The target is UPF0102 protein COT97_00135 from Candidatus Falkowbacteria, or possibly one domain of it.

Target sequence: MSNIKKKIGNWGEENAARFLINRGYAIVQKNYHSRYGEIDIICTKDDELIFVEVKTRRQGGLGSGEESVDYKKRQKIRLTIEDYLQKHETKGFPQFDVIVIELNGVKQKINHYRSVEI

The binder is an antibody Fv, numbered sequentially along each chain.

Starting design: VH: EVQLVESGGGVVQPGRSLRLSCAASGFTGNALNMHWVRQAPGKGLEWVAVIILVANKKYYADSVKGRFTISRDNSKSTLYLQMNNLRAEDTAVYYCARPLTGIKDTDGPPTPVLAYWGQGTLVTVSS VL: QSVLTQPPSVSAAPGQKVTISCSGSSSLLGRNGVSWYQQLPGTAPKLLIYDNSYRPSGIPDRFSGSKSGTSATLGITGLQTGDEADYYCGTWDKRRFNAVFGGGTKLTVL

Backbone model:
């Protein structure tokens, strides 16, 4: 179970990165780690700096739309973004996004939720 | 129901100080940025300041830079505007504003847009 | 004098269509999305359109927006007397970290 979920998550992050590149984003870093947590993708477009959480779901286990980020995870994400900004000189306006990939047999559906609260 | 409520406006003499508050309620998380916008009587909207919480960065309109300080108390979900050395031209209704969040199905990065506004609080600076 | 230019007023009869323009520099409107706000008398501004053409939930589709180059347009069809308000275009200058508003357009429904 955990190995299958890890493979699906890795696939999801790769597909999210490709989705972003196809939409004109430049990937800065994947899987940024801090002592507080991690950020799946960091990217830029049009002088914006965007921190991305990727969620992958299988058919049958989901309600559609954005999955809520629980309170403790929001705190970890916020602290990890702050850690990144302290260690890197950046110009962009920081923004947190969520990409949800839903699997439906051989098809995938990617939803990009922009400017999500943490 | 989400809500923004400003308070702290009033009548003050030039050169004095005033502190505005904006209480946020009903939101599920913290906004990454919050804004103050003002409107002088009979005039248009003028942006005043933004605080970008995760970057701990603050930006101001030139007209208020050095006199106004935006701040936030995350434990109380409250935004502040400290206004020092007030001038007659600072007379306005002051709104706090919060961006639209969770935007779906748009192309390219979103412009921060002010979707949530309080009712405003009037500041009058006169002798 | 606003960096975003709007006509000071427009008017039309109930049921008609009106458009409100907003123009700016290529460095501002050529690079950044446009939002539109309605301000009814005595009230706070209300977001009508974001990112040039998108409506937030609860805004009827008789409000529409578009942008071409350095010019943006708000369209209102089926005018109602309740649409009588001031309308502002706005944008966020990502490079200077400030918001910019147009001078506003007063819509009168005759």
């Amino acid at each position: 179970m955990s190995n299958i979920k890890k493979k699906i998550g890795n696939w999801g992050e790769e597909n999210a990165a490709r989705f972003l590149i196809n939409r004109g984003y430049a990937i800065v870093q994947k899987n940024y780690h801090s002592r507080y947590g991690e950020i799946d993708i960091i990217c830029t477009k049009d002088d914006e700096l965007i921190f991305v959480e990727v969620k992958t779901r299988r058919q049958g286990g989901l309600g559609s739309g954005e999955e809520s980020v629980d309170y403790k995870k929001r705190q970890k994400i916020r602290l990890t973004i702050e850690d990144y900004l302290q260690k890197h000189e950046t110009k962009g306006f920081p923004q947190f996004d969520v990409i949800v990939i839903e699997l439906n047999g051989v098809k995938q559906k990617i939803n990009h939720y922009r400017s999500v609260e943490i | 129901e989400v809500q923004l409520v400003e308070s702290g406006g009033g009548v003050v003499q030039p050169g004095r100080s005033l502190r505005l508050s904006c209480a946020a309620s009903g939101f599920t998380g913290n906004a990454l940025n919050m804004h103050w916008v003002r409107q002088a009587p009979g005039k248009g909207l003028e942006w005043v300041a933004v605080i970008i919480l995760v970057a701990n960065k603050k930006y101001y309109a030139d007209s208020v830079k050095g006199r106004f300080t935006i701040s936030r108390d995350n434990s109380k979900s409250t935004l502040y505007l400290q206004m020092n050395n007030l001038r007659a031209e600072d007379t306005a209704v002051y709104y706090c504003a919060r961006p639209l969040t969770g935007i779906k199905d748009t192309d390219g990065p979103p412009t921060p847009v002010l979707a949530y506004w309080g009712q405003g609080t009037l500041v009058t600076v006169s002798s | 004098q606003s960096v975003l230019t709007q006509p000071p007023s427009v008017s039309a009869a109930p049921g008609q269509k009106v458009t409100i323009s907003c123009s700016g520099s290529s460095s501002l409107l050529g690079r950044n999305g446009v939002s539109w706000y309605q301000q009814l008398p005595g009230t706070a501004p209300k977001l009508l359109i974001y990112d040039n053409s998108y409506r937030p939930s609860g805004i009827p589709d008789r409000f529409s927006g578009s942008k071409s180059g350095t010019s943006a347009t708000l369209g209102i069809t089926g005018l109602q007397t309740g649409d009588e308000a001031d309308y502002y275009c706005g944008t966020w200058d990502k490079r200077r970290f400030n918001a910019v508003f147009g001078g506003g357009t007063k819509l009168t429904v005759l």

The site spans the target's C-terminal stretch (Lys109 to Ile118), the segment from Gly92 to Phe96, an acidic turn (Asp46 to Glu48) and a helix bearing Arg74. All structures and binding effects here are computed, not measured. Each step modifies the template, meaning the best design so far.

## VH 101

Is predicted binding lower or higher after VH Thr101Gln? Lower. Both side chains rest against target Glu117, so the contacts leave the drop unexplained. The template stands.

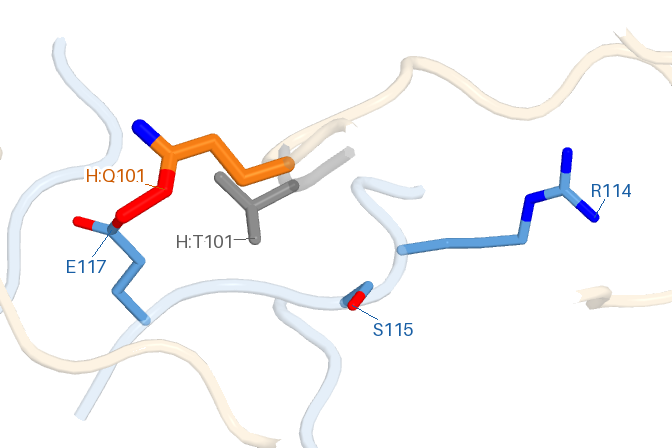
VH Thr101Gln near target Arg114, Ser115 and Glu117, with the old side chain gray, the new one orange and target residues blue. Dashes in these pictures mark polar contacts in a single prediction; the text goes by what most predictions agree on, which may be fewer bonds.

## VH 102

Does VH Gly102Ala make the binder stickier in the model? Yes, stickier. This CDR-H3 residue keeps its backbone hydrogen bonds to the backbone of target Arg114 and Ser115, and now also touches Glu67. The added methyl probably fills a small space and may steady the loop. Ala102 enters the template.

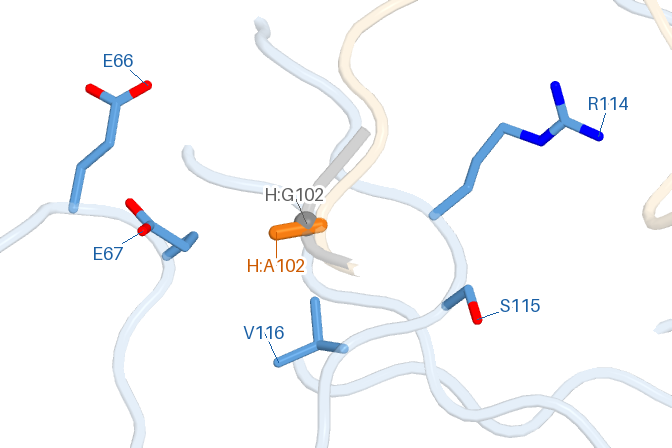
VH Gly102Ala with target Glu67, Arg114 and Ser115.

## VH 57 and 104

Would VH Lys57Glu + Lys104Ser be expected to mature affinity? No, predicted affinity erodes sharply. In the template, Lys57 in CDR-H2 only grazes target Thr90, while Lys104 in CDR-H3 lies against Asn111 and Tyr113. The variant cannot be placed reliably on the target, and either replacement could be responsible.

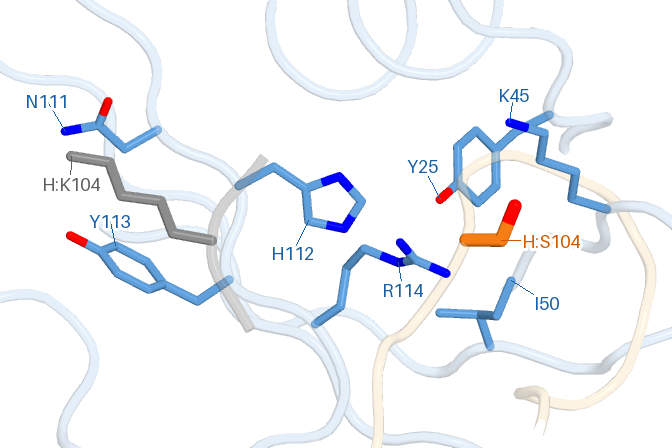
VH Lys104Ser, overlaid on the earlier pose, near target Asn111, His112 and Tyr113.

## VH 104

Would you keep VH Lys104Asn or drop it? Drop it; modelled binding suffers badly. Removing the positive charge near target Lys109 might seem helpful, but asparagine keeps only the Tyr113 contact and loses Asn111. VH Val54 also leaves target Leu85. Lysine's long reach may matter more than the repulsion, which would also fit the serine variant.

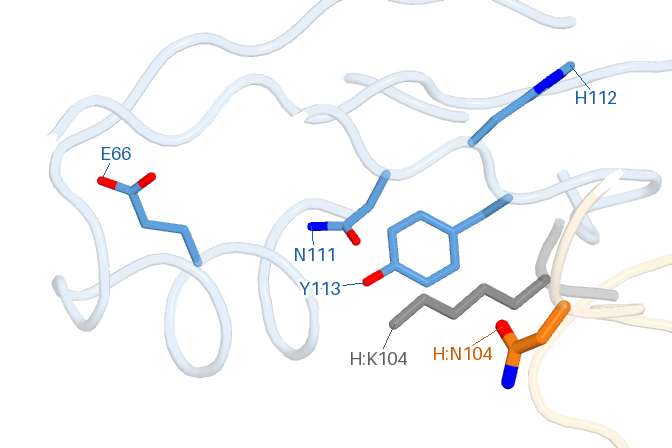
VH Lys104Asn with target Asn111, His112 and Tyr113.

## VH 112

Does VH Pro112Asp lower or raise predicted binding? It lowers it. Aspartate still meets target Phe93, but a carboxylate is probably a poorer partner for that aromatic ring than proline's nonpolar, rigid one. VH Val54 loses target Pro94, and gains elsewhere, such as VH Asp105 against His112, do not compensate.

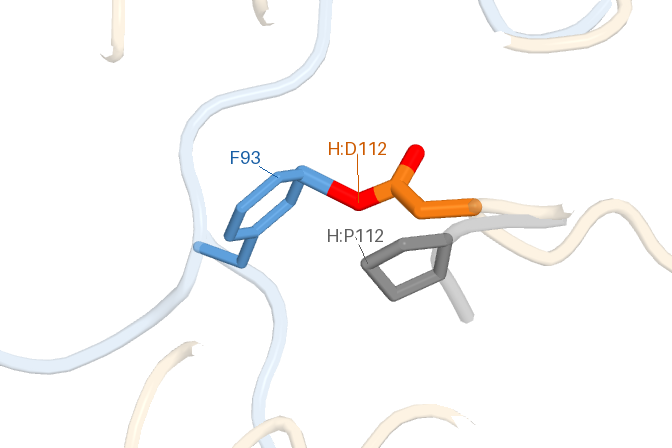
VH Pro112Asp beside target Phe93.

## VH 29 and VL 97

Is the binder predicted to be stickier with VH Gly29Ser + VL Phe97Glu? No, far less sticky, and its placement becomes uncertain. In the template, Gly29 in CDR-H1 hydrogen-bonds through its backbone to target Glu117, and Phe97 in CDR-L3 brushes Lys91. Serine might strain the first loop, or glutamate might disrupt packing around the second; this step cannot distinguish them.

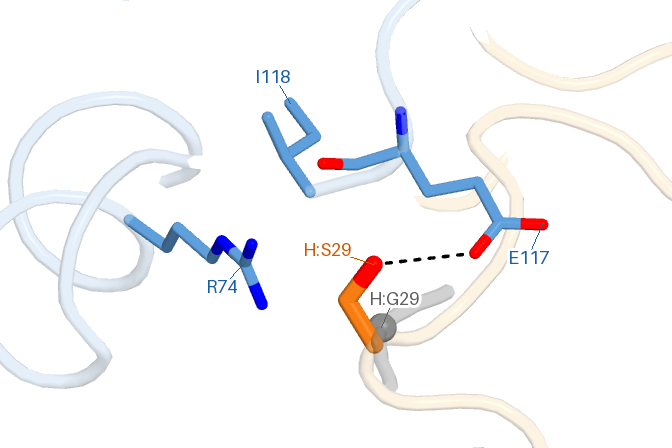
VH Gly29Ser near target Arg74, Glu117 and Ile118.

## VH 98 and 100

Would VH Arg98Pro + Leu100Ile count as affinity-maturing? No, computed affinity falls steeply, and no dependable pose emerges. Arg98, at the base of CDR-H3, forms a salt bridge with target Glu117, whereas Leu100 only skims Ser115. Proline cannot make that bridge and restricts the backbone, so it is the likelier cause, though it is not tested alone.

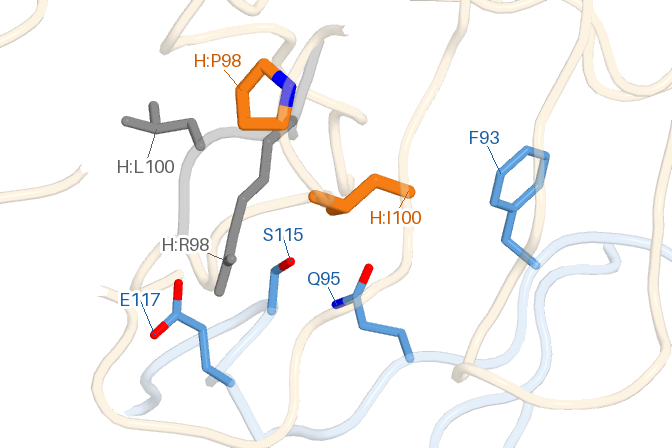
VH Arg98Pro + Leu100Ile, overlaid on the earlier pose, near target Ser115 and Glu117.

## VH 98 and VL 92

Should VH Arg98Lys + VL Trp92Tyr be kept or dropped? Dropped; predicted binding suffers. Lysine preserves the salt bridge to target Glu117, but VH Thr28 and Gly29 lose hydrogen bonds to that residue. In CDR-L3, tyrosine only brushes Glu48 and Phe93, where tryptophan sits firmly against Phe93. Either loosening could account for the result.

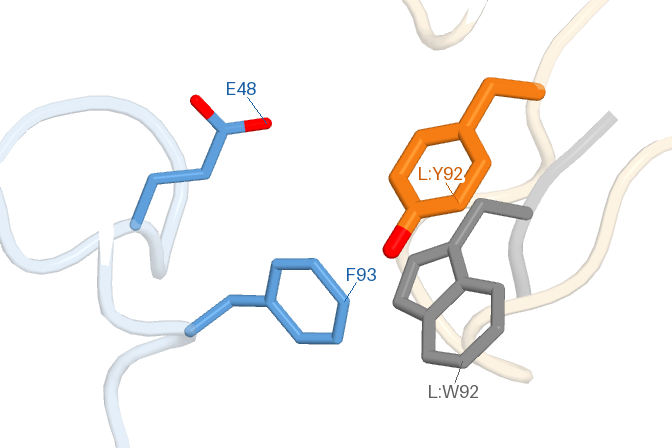
VL Trp92Tyr with target Glu48 and Phe93.

## VH 109 and VL 92

Is modelled binding lower or higher after VH Pro109Gly + VL Trp92Leu? Higher. Glycine retains the backbone hydrogen bond to target Arg114, and leucine retains the packing on Phe93, so tryptophan is not required there.

Contacts also shift elsewhere. VH Leu32 gains target Pro94 and VH Leu53 gains Ile81 and Glu82, while VH Val54 releases Ile81, Leu85 and Pro94. The binder may be settling into a better fit, though neither replacement can be credited alone. Both join the template.

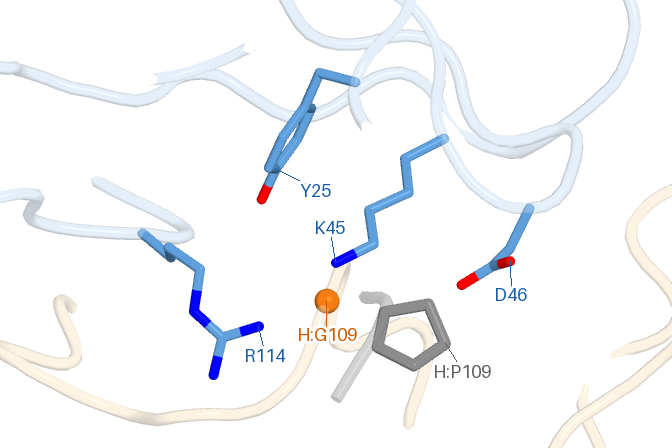
VH Pro109Gly near target Lys45, Asp46 and Arg114.

## VH 33 and 52

Does VH Asn33Gln + Ile52Tyr make for a stickier binder? No, it is predicted to be less sticky. Position 33 in CDR-H1 still contacts target Phe93, and position 52 in CDR-H2 still contacts Phe93 and Pro94. However, VH Leu32 loses Pro94, and VH Leu53 trades Ile81 and Glu82 for Arg78 and Ile118. The larger side chains may be displacing their neighbours.

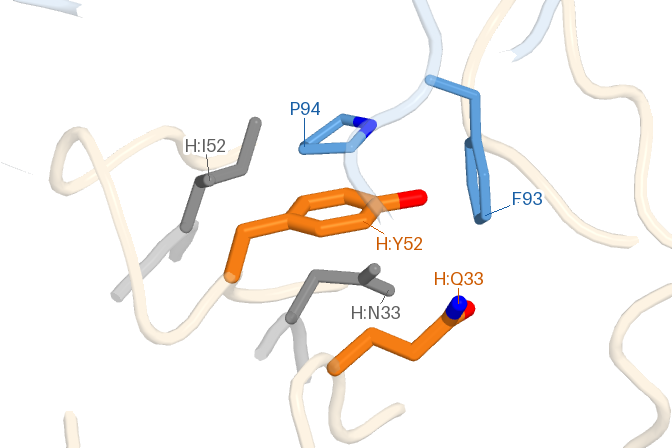
VH Asn33Gln + Ile52Tyr with target Phe93 and Pro94.

## VH 28 and 53

Is VH Thr28Pro + Leu53Phe an affinity-maturing change? No, predicted affinity erodes heavily, with no trustworthy pose. In the template, Thr28 hydrogen-bonds to target Arg74 and Glu117, and Leu53 lies against Ile81 and Glu82 on the helix. Proline lacks threonine's hydroxyl and backbone NH, while phenylalanine may crowd the helix. Either could do the damage.

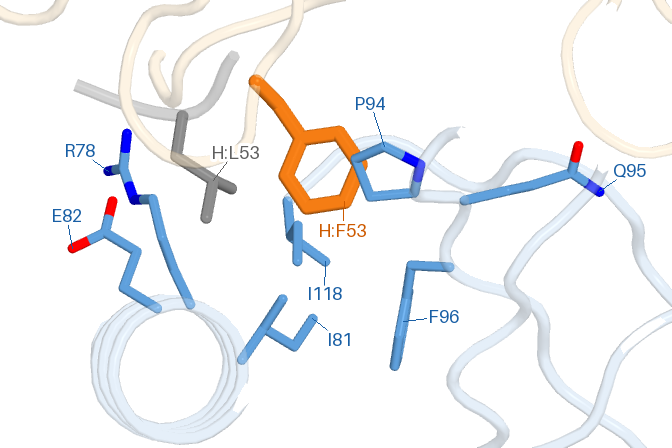
VH Leu53Phe near target Arg78, Ile81, Glu82 and Pro94.

## VH 27 and 111

Would you keep VH Phe27Leu + Thr111Asn? No, drop it; computed binding suffers. Phe27 in CDR-H1 rests on target Glu117, but leucine finds no lasting contact. Position 111 in CDR-H3 touches the target only lightly either way. VH Pro112 gains Phe93, yet VH Thr101 loses a hydrogen bond to Glu117, so weaker support around that glutamate is a plausible cause.

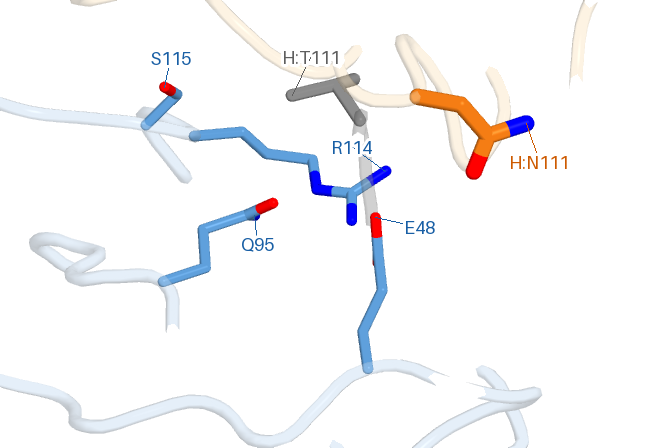
VH Thr111Asn near target Glu48, Gln95, Arg114 and Ser115.

## VH 30 and 99

Is binding expected to be lower or higher after VH Asn30His + Pro99Thr? Lower. Histidine keeps the backbone hydrogen bond to target Ile118 and adds packing there, while position 99 stays in light contact with Ser115. VH Asn33 gains a hydrogen bond to the Pro94 backbone, but VH Thr101 again loses its bond to Glu117. That loss may outweigh the gains.

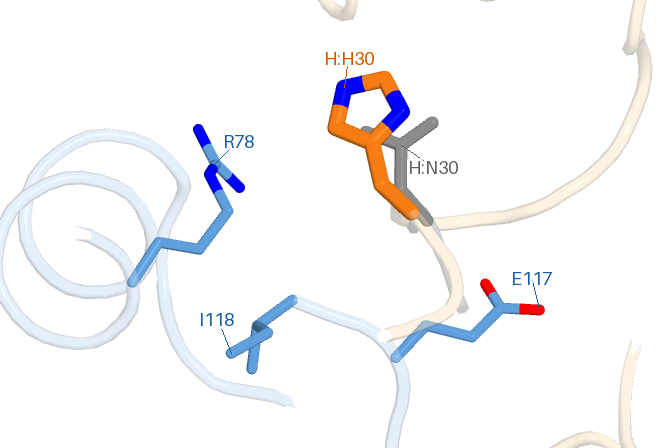
VH Asn30His near target Arg78, Glu117 and Ile118.

## VH 103 and 110

Does VH Ile103Val + Pro110His make the binder stickier? Yes, stickier in the prediction. Valine preserves the backbone pairing with target Arg114. Histidine exchanges proline's packing on Glu48 for glancing contacts with Asp46, Glu48 and Arg114. These contacts offer no clear reason for the gain. Both replacements pass into the template.

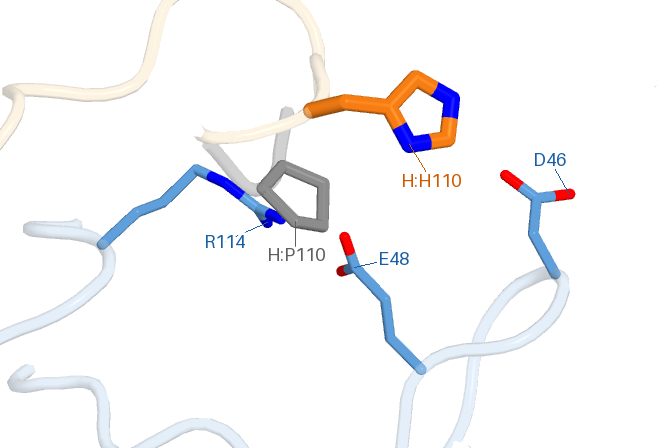
VH Pro110His, with the old binder overlaid on the new pose, near target Asp46, Glu48 and Arg114.

## VH 27 and 100

Would VH Phe27Lys + Leu100Gln mature affinity? No, modelled affinity erodes. Phe27 now only brushes target Glu117, and lysine makes no stable contact despite its complementary charge. Glutamine keeps position 100's backbone hydrogen bond to Ser115.

Among other shifts, VH Thr28 loses its backbone bond to Glu117, and VL Lys94 loses Phe93 and its Glu48 salt bridge while gaining a backbone bond to Gly92. Phe27 may help shape CDR-H1, though neither replacement of it is tested alone.

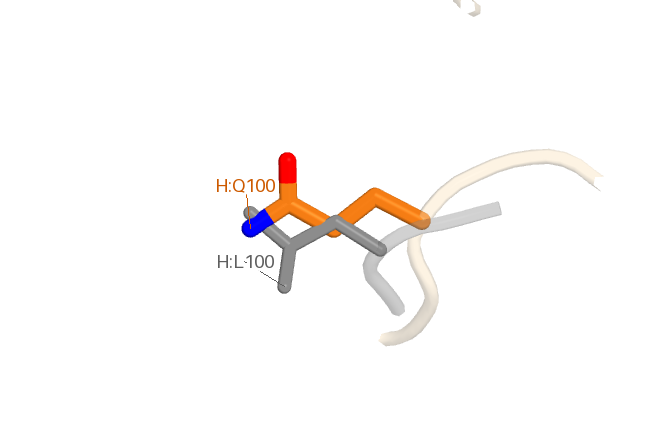
VH Leu100Gln, with no target residue close enough to be drawn.

## What does this target want from a binder?

The best design carries VH Gly102Ala + Ile103Val + Pro109Gly + Pro110His and VL Trp92Leu. Its predicted binding is far better than the starting design's, and its interface is modelled with confidence.

Final design: VH: EVQLVESGGGVVQPGRSLRLSCAASGFTGNALNMHWVRQAPGKGLEWVAVIILVANKKYYADSVKGRFTISRDNSKSTLYLQMNNLRAEDTAVYYCARPLTAVKDTDGGHTPVLAYWGQGTLVTVSS VL: QSVLTQPPSVSAAPGQKVTISCSGSSSLLGRNGVSWYQQLPGTAPKLLIYDNSYRPSGIPDRFSGSKSGTSATLGITGLQTGDEADYYCGTLDKRRFNAVFGGGTKLTVL

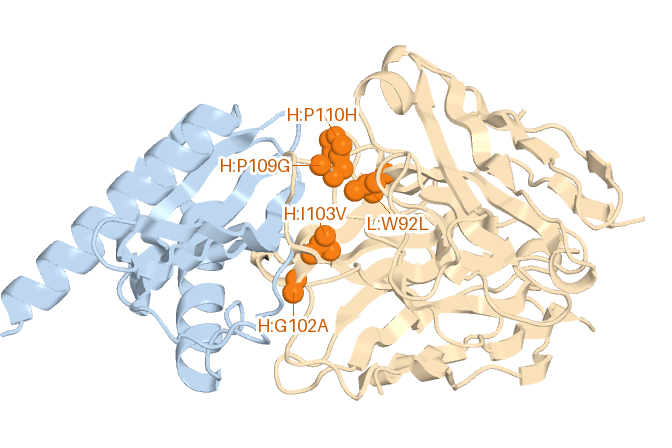
The final complex, with the target pale blue, the binder pale orange and side chains that differ from the start as orange spheres.

The predictions favor a CDR-H3 that pairs its backbone with target His112, Arg114 and Ser115, with a small alanine at VH 102 and a long lysine at VH 104. They favor holding target Glu117 with VH Thr28, Gly29, Arg98 and Thr101, while VH Asn30 binds the Ile118 backbone.

Around target Phe93 and Pro94, they favor mostly nonpolar packing from VH Leu32, Asn33 and Ile52 and VL Leu92 and Phe97. Positively charged VL Arg31, Lys94 and Arg95 complement target Asp47 and Glu48, although no step replaces them.

The predictions disfavor glutamine at VH 101, asparagine at VH 104 and aspartate at VH 112. On the weaker evidence of paired replacements, they also disfavor extra bulk at VH 33, 52 and 53, removal of VH Phe27, and changes that loosen the bonds to target Glu117.